# Reshaping a nanobody against a TusA-related sulfurtransferase

The target, a TusA-related sulfurtransferase from Eubacteriales: MIQRRMTLDHPIGLHDVRKVVERIKNIGEGEELVIQMSSQDSFRAEGIFSVLDKKDYQWTAKGGHDGNDYYIVARKR

The starting nanobody: QVQLQESGGGLVQAGGSLRLSCAASAANVRFDAMGWYRQAPGKERAAAAAAFDNGSTWAADSVKGRFTISRDNAKNTVYLQMNSLKPEDTAVYYCAAVASSRLPGVYWGQGTQVTVSS

A model of the two together, with the target as the first chain:
């Protein structure tokens, strides 16, 4: 599994959803997109989850080791 | 279907404590994250604390050292222990949860009022 990474700056908003939409176009079979952001944005990521679902990508959400970072890991379903 | 039910809100004097609970009514759903947002009058809803399924937690700077979040994964329940409460903590507190495997989505409770009087 090849991981591709991107980082979103706090605060996340609609422009970040568009960044994810563009980035995920380049994520193919055998690859994952790891989206890193601040944990304070964890439940503000609803728009990101929605576009991943609409594009038929499966995703999980994870806290980082110290709890300050939040990760969404997505791959093509 | 996933439903979140908050409890434990109310009226308390400054310096006091409250413990909020939020139980998810979904069997066999594992939540990647559970947490609390709050909305004070005239303000945007802001994240207060989050607990992740790996055991890590996060809390906003404004509540660090006063609020402690914890989870009971067997009960799909998240708790917020709120100590040293201040009038600026007055808000509606919303429970939220994220599930990614079974019933994927973000789920919200209806909110519970916390009022801290001076």

The site spans a helical stretch, roughly Ser39 to Asp53, and a neighboring strand running through Ala61 into a glycine-rich loop. At the start, the binder's CDR3 and framework surround target Phe43, while CDR1 meets the strand and CDR2 reaches the loop.

All structures and binding effects here are computed, not measured. Numbering is sequential along each chain and follows no antibody scheme.

## CDR2 and the glycine-rich loop

What happens on changing binder phenylalanine 52 to valine? The mutant is predicted to bind far worse than the starting design. Phe52 lies against target Ser39, Gly63 and Tyr70, and with valine the complex cannot be placed reliably. Glycine leaves backbone exposed for a flat ring to cover, and valine is probably too short to do that.

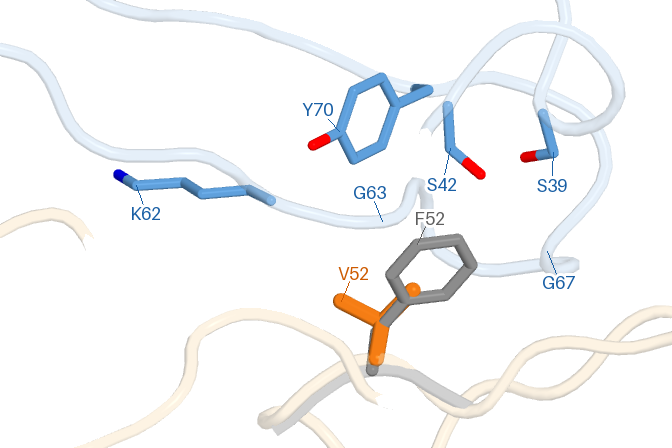
Phenylalanine 52 to valine, laid onto the earlier pose near target Ser39, Gly63 and Tyr70, with the old side chain gray, the new one orange and target residues blue. Only one of the repeated predictions is pictured each time, with dashes for its possible hydrogen bonds; the text follows the consensus of the predictions, so the two can differ.

What about phenylalanine 52 to leucine, threonine 57 to asparagine and serine 100 to glutamate together? This step falls far behind in the prediction. Besides the ring at 52, it replaces two marginal contacts: Thr57 near target Asp66 and Gly67, and Ser100 near the strand. No dependable pose emerges. Losing the ring is a plausible cause, but the three effects cannot be separated.

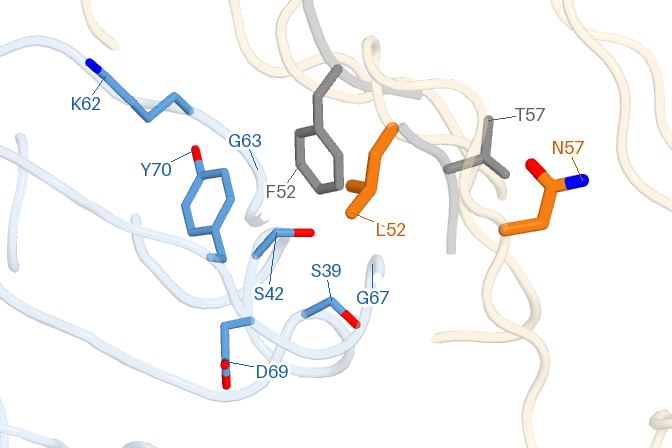
Phenylalanine 52 to leucine and threonine 57 to asparagine, with target Ser39, Gly63, Gly67 and Tyr70.

How does serine 56 to aspartate fare? It is expected to reduce affinity sharply. Binder Ser56 hydrogen-bonds to the backbone of target Gly64, and the mutant's placement is uncertain. Aspartate cannot donate a hydrogen bond as a hydroxyl can, and its charge may sit poorly beside backbone carbonyls.

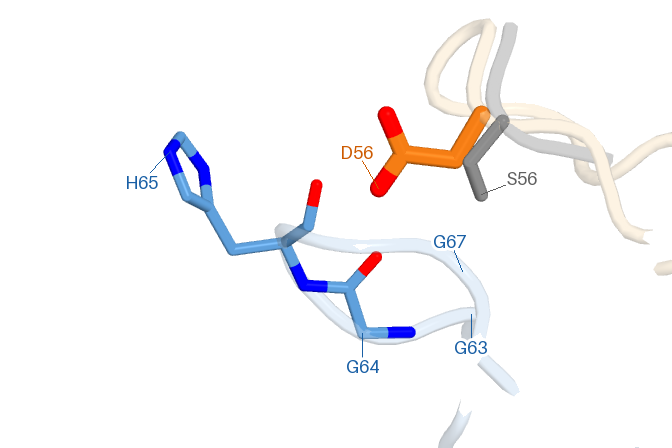
Serine 56 to aspartate beside target Gly63, Gly64, His65 and Gly67.

What follows from phenylalanine 52 to tyrosine with valine 106 to isoleucine? The pair is predicted to bind much worse. Binder Val106, in CDR3, rests against target Phe43, Glu46 and Phe49. Both mutations enlarge residues already in contact, so crowding is possible, but there is no trustworthy pose to show it.

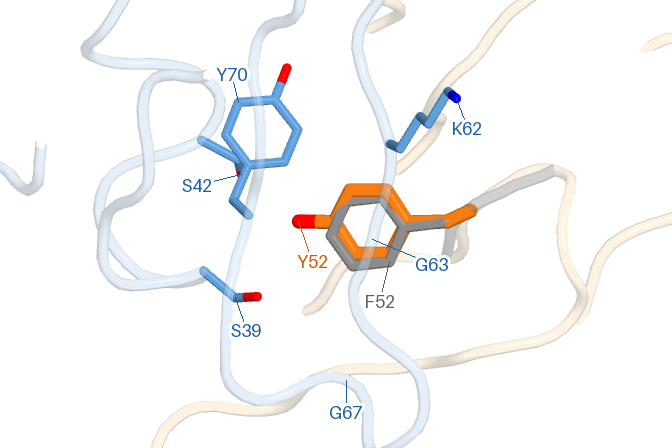
Phenylalanine 52 to tyrosine, laid onto the earlier pose among target Ser39, Gly63 and Tyr70.

And phenylalanine 52 to tyrosine alone? It comes out behind the starting design in the prediction. The ring leaves target Ser39, Gly63 and Tyr70 for Gln40 and Phe43, and hydrogen-bonds to the Gln40 backbone. This shift suggests that the original niche has no room for a hydroxyl. Phe52 stays.

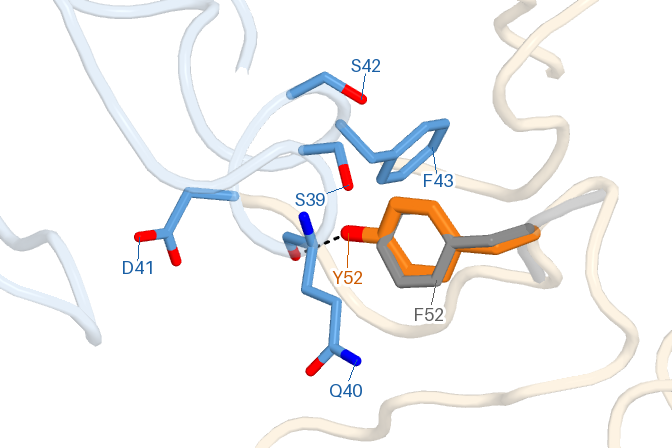
Phenylalanine 52 to tyrosine near target Ser39, Gln40 and Phe43, with the old binder laid onto the new pose.

## The loops along the target's strand and helix

What does leucine 103 to glycine do in CDR3? It is expected to enhance affinity, and it gives the best design so far. Leu103 has no stable contact with the target, while glycine just grazes target Asp53. Elsewhere, binder Tyr37 gains contact with target Arg44. Glycine may let the loop settle more comfortably, though these contacts explain little.

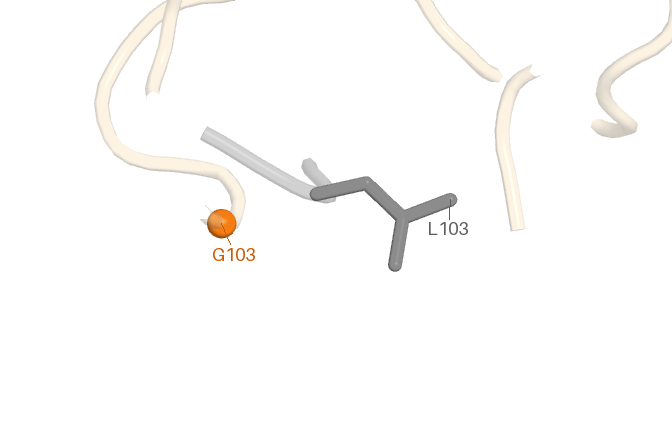
Leucine 103 to glycine, with the old binder laid onto the new pose and no target residue close enough to draw.

With Gly103 in place, what comes of asparagine 54 to threonine? The prediction puts it far behind. Binder Asn54 hydrogen-bonds to the backbone of target Gly63, and the mutant has no reliable pose. Threonine's shorter reach may not reproduce that bond in this setting.

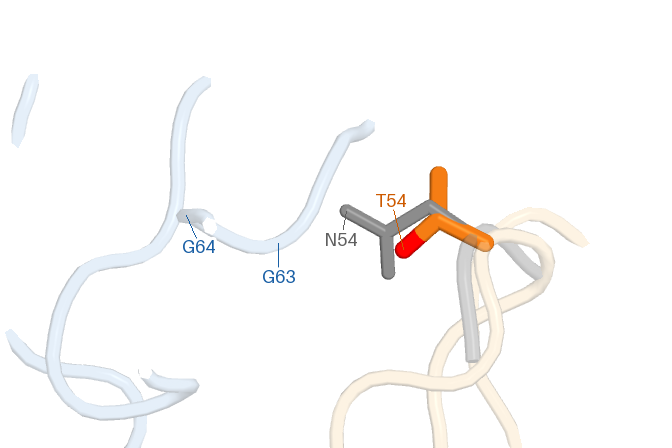
Asparagine 54 to threonine, laid onto the earlier pose beside target Gly63 and Gly64.

What if asparagine 54 to threonine comes with aspartate 32 to serine and proline 104 to lysine? The combination is predicted to bind better, and all three are carried forward. In CDR1, Ser32 gives up aspartate's hydrogen bond to the target Ala61 backbone, but touches Ala61, Lys62 and Tyr70 and hydrogen-bonds to Tyr70. Thr54 lies along target Gly63 and Gly64, bonding to the Gly64 backbone. Lys104, like proline before it, remains peripheral.

Binder Asp53 now touches target Lys62 and bonds to the Gly63 backbone, and binder Ser56 reaches target Asp66, while framework contacts with target Gln40 and Arg44 disappear. Threonine's effect thus seems to depend on its companions, and no single mutation can claim the gain.

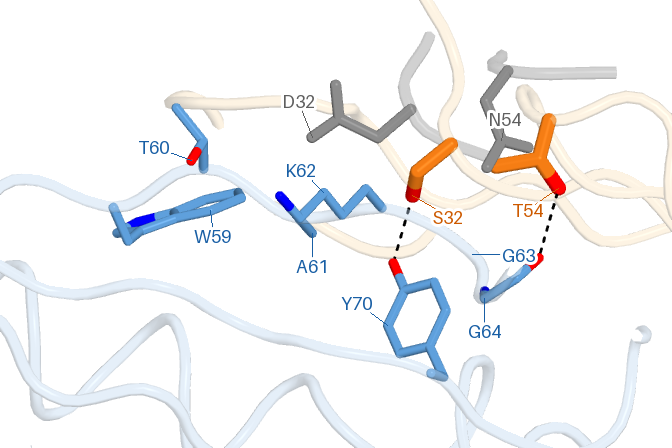
Aspartate 32 to serine and asparagine 54 to threonine, with target Ala61, Lys62, Gly63, Gly64 and Tyr70.

How does CDR3 take arginine 102 to lysine, glycine 103 to serine and lysine 104 to glycine? This step comes out behind in the prediction. Where Arg102 only brushes target Trp59, Lys102 touches target Asp53 and forms a salt bridge with Asp56, but also approaches the positive Arg77. Ser103 loses glycine's faint contacts, and Gly104 skims Trp59 instead of Glu46. Repulsion or an altered loop shape may outweigh the salt bridge.

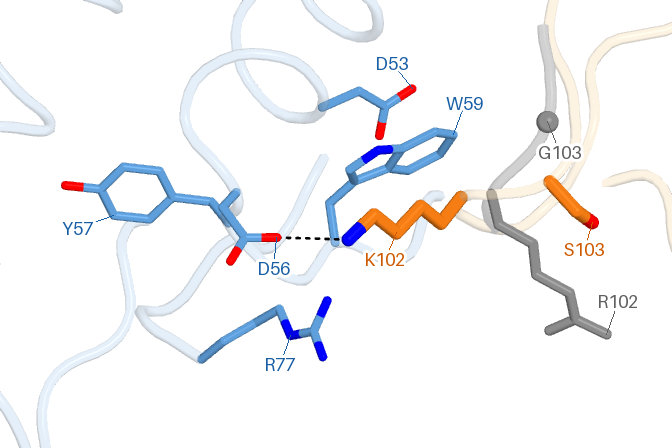
Arginine 102 to lysine and glycine 103 to serine, with target Asp53, Asp56, Trp59 and Arg77.

What about alanine 97 to methionine with valine 98 to alanine? Together they are expected to enhance affinity, making this the best design so far. Position 97 only grazes target Phe43 before and after. Ala98 keeps valine's contact with Phe43 but, at this step, loses Phe49. The contacts do not explain the gain, and neither mutation is tested alone.

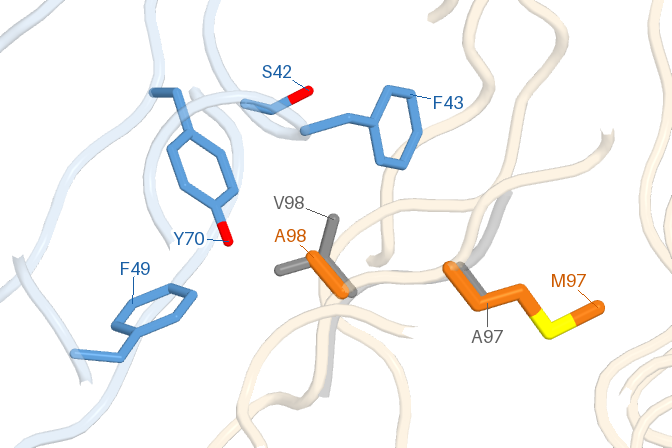
Valine 98 to alanine and alanine 97 to methionine near target Ser42, Phe43, Phe49 and Tyr70.

Does alanine 99 to serine matter? Predicted binding is about the same, so alanine stays. Either residue sits at the fringe of target Trp59, Ala61 and Tyr70, and the added hydroxyl finds no evident partner there.

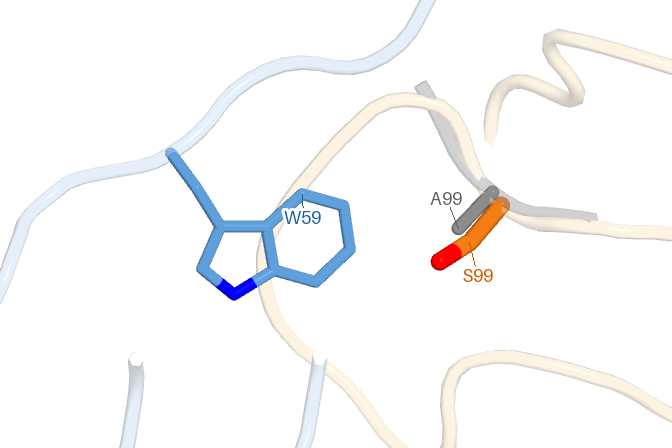
Alanine 99 to serine beside target Trp59.

What do threonine 57 to tyrosine and serine 100 to arginine bring? They come out level in the prediction and are not kept. Binder position 57 still only skirts target Asp66 and Gly67, and binder Thr54 loses contact with target His65. Position 100 retains its backbone-to-backbone hydrogen bond with target Ala61, a bond that needs no particular side chain.

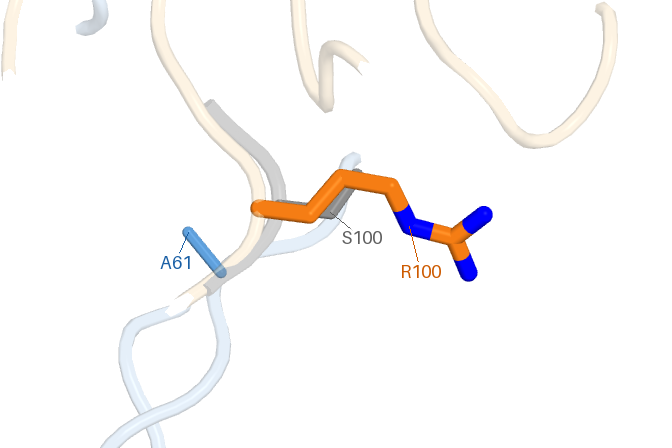
Serine 100 to arginine beside target Ala61.

## Around target Phe43 and Gln40

What is the effect of alanine 96 to tryptophan, at the base of CDR3? The mutant is predicted to bind better and becomes the best design so far. Alanine touches only target Phe43, whereas tryptophan covers Ser42 too, probably burying more surface with its broad ring.

The surroundings rearrange. Binder Ala33 and Ala50 leave Phe43, and Tyr37 loses a hydrogen bond to the target Gln40 backbone. In exchange, binder Ala47 meets Gln40 and Phe43, and Arg102 bonds to the backbone of target Asp53.

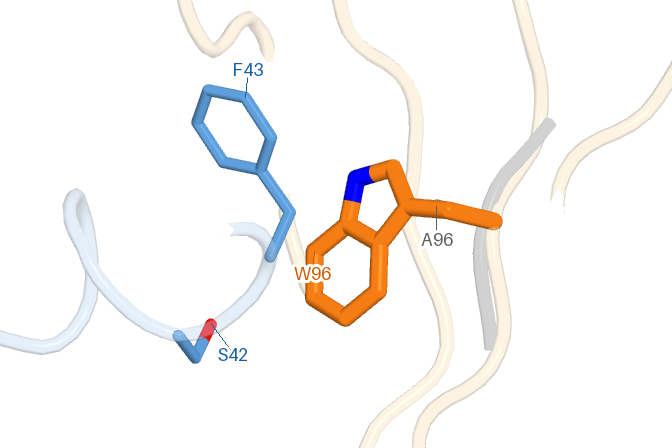
Alanine 96 to tryptophan against target Ser42 and Phe43.

How do aspartate 53 to threonine and tryptophan 96 to methionine fare together? They are expected to reduce affinity greatly. Binder Thr53 loses aspartate's contact with target Lys62 and its bond to the Gly63 backbone, and neighboring Thr54 loses its bond to Gly64. Met96 keeps target Phe43 but not Ser42, although binder Ala33 and Ala50 return to Phe43. Two regions change at once, so the cost cannot be assigned to either.

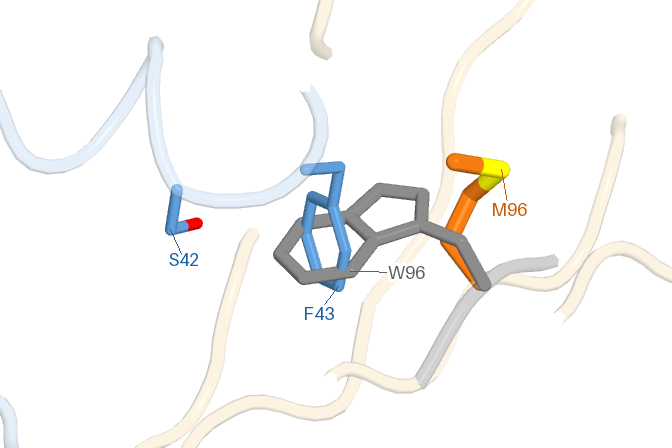
Tryptophan 96 to methionine near target Ser42 and Phe43.

What about tryptophan 58 to glutamine in CDR2? It lands far behind in the prediction. Tryptophan spans target Ser39 and Gln40, while glutamine reaches only Gln40. Binder Phe52 also loses target Gly67, and Ser56 loses His65 and Asp66, though Trp108 gains Phe43. The large ring appears to brace CDR2 against both helix and loop.

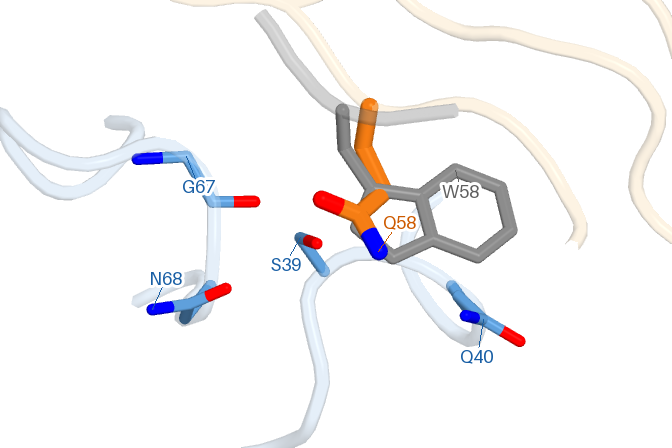
Tryptophan 58 to glutamine, with target Ser39, Gln40, Gly67 and Asn68.

## Beside target Asp53 and Tyr70

What does glycine 103 to lysine do? It is predicted to bind worse. The binder's backbone here still hydrogen-bonds to target Asp53, but lysine adds no salt bridge. Binder Arg102 loses its bond to that residue's backbone, and Thr54 and Ser56 slip from target His65, while Arg45 gains Phe43. Together with the leucine and serine variants, this suggests that the loop does best without a side chain at 103.

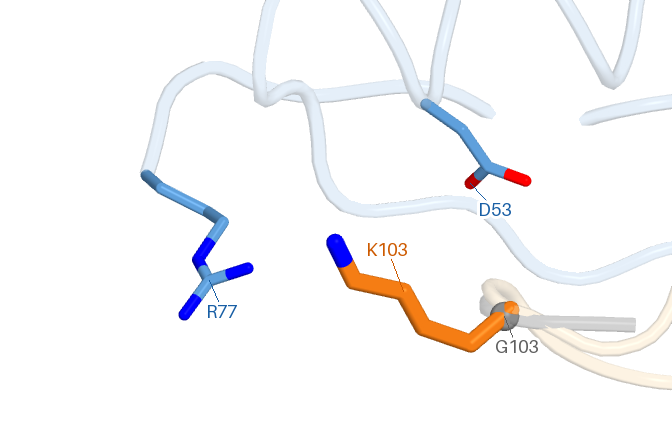
Glycine 103 to lysine near target Asp53 and Arg77.

And serine 32 to glycine in CDR1? A large drop in affinity is expected. Serine touches target Ala61 and Tyr70 and hydrogen-bonds to Tyr70, whereas glycine only brushes Ala61. Binder Asp53 also loses target Lys62 and Gly63, and Thr54 loses Gly63, despite new contacts from binder Arg45 and Trp58. The small hydroxyl seems to help hold CDR2 in position as well.

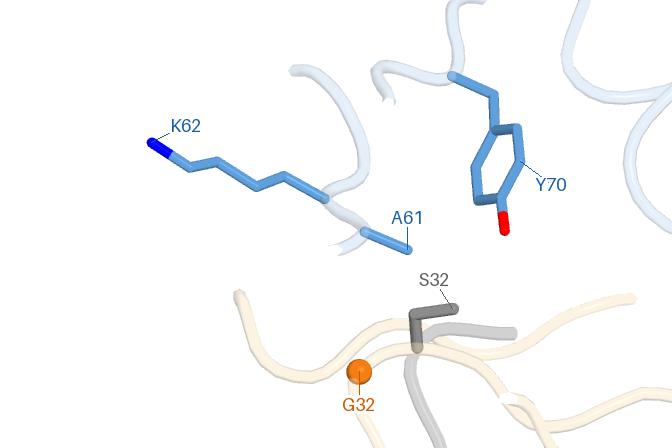
Serine 32 to glycine, with target Ala61, Lys62 and Tyr70.

## What this target wants from a binder

The best design overall carries Ser32, Thr54, Trp96, Met97, Ala98, Gly103 and Lys104. It is predicted to bind far better than the start, with a confidently modelled interface.

Its sequence: QVQLQESGGGLVQAGGSLRLSCAASAANVRFSAMGWYRQAPGKERAAAAAAFDTGSTWAADSVKGRFTISRDNAKNTVYLQMNSLKPEDTAVYYCWMAASSRGKGVYWGQGTQVTVSS

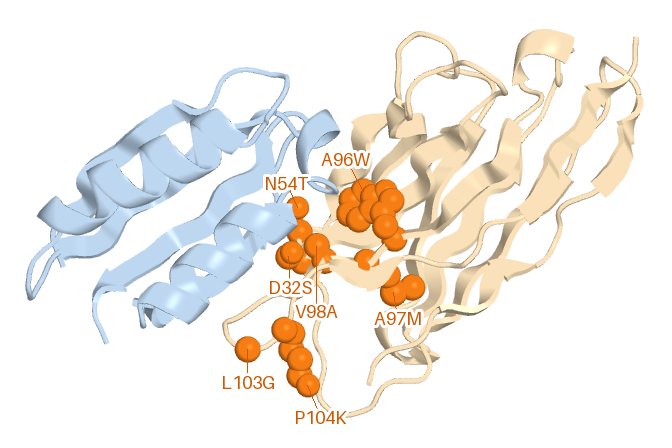
The final complex, with the target pale blue, the binder pale orange and side chains that differ from the start as orange spheres.

The predictions favor aromatic rings at three binder positions: phenylalanine at 52 against target Ser39, Gly63 and Tyr70, tryptophan at 58 across Ser39 and Gln40, and tryptophan at 96 over Ser42 and Phe43. Binder Ala98 and Val106 supply compact nonpolar contacts with target Phe49 in the final model.

Along the strand and loop, they favor short polar side chains. Binder Ser32 bonds to target Tyr70, while binder Asp53, Thr54 and Ser56 bond to the backbone of the target's glycines, with Thr54 favored only in combination. In CDR3, Gly103 is preferred, beside an Arg102 that finishes in salt bridges with target Asp53 and Asp56, albeit close to Arg77. Binder positions 57, 99 and 100 look tolerant, with little to gain from the mutations tried.

The predictions argue against shrinking the rings at 52 and 58, adding a hydroxyl to the ring at 52, placing a negative charge at 56, removing the side chain at 32 or adding one at 103.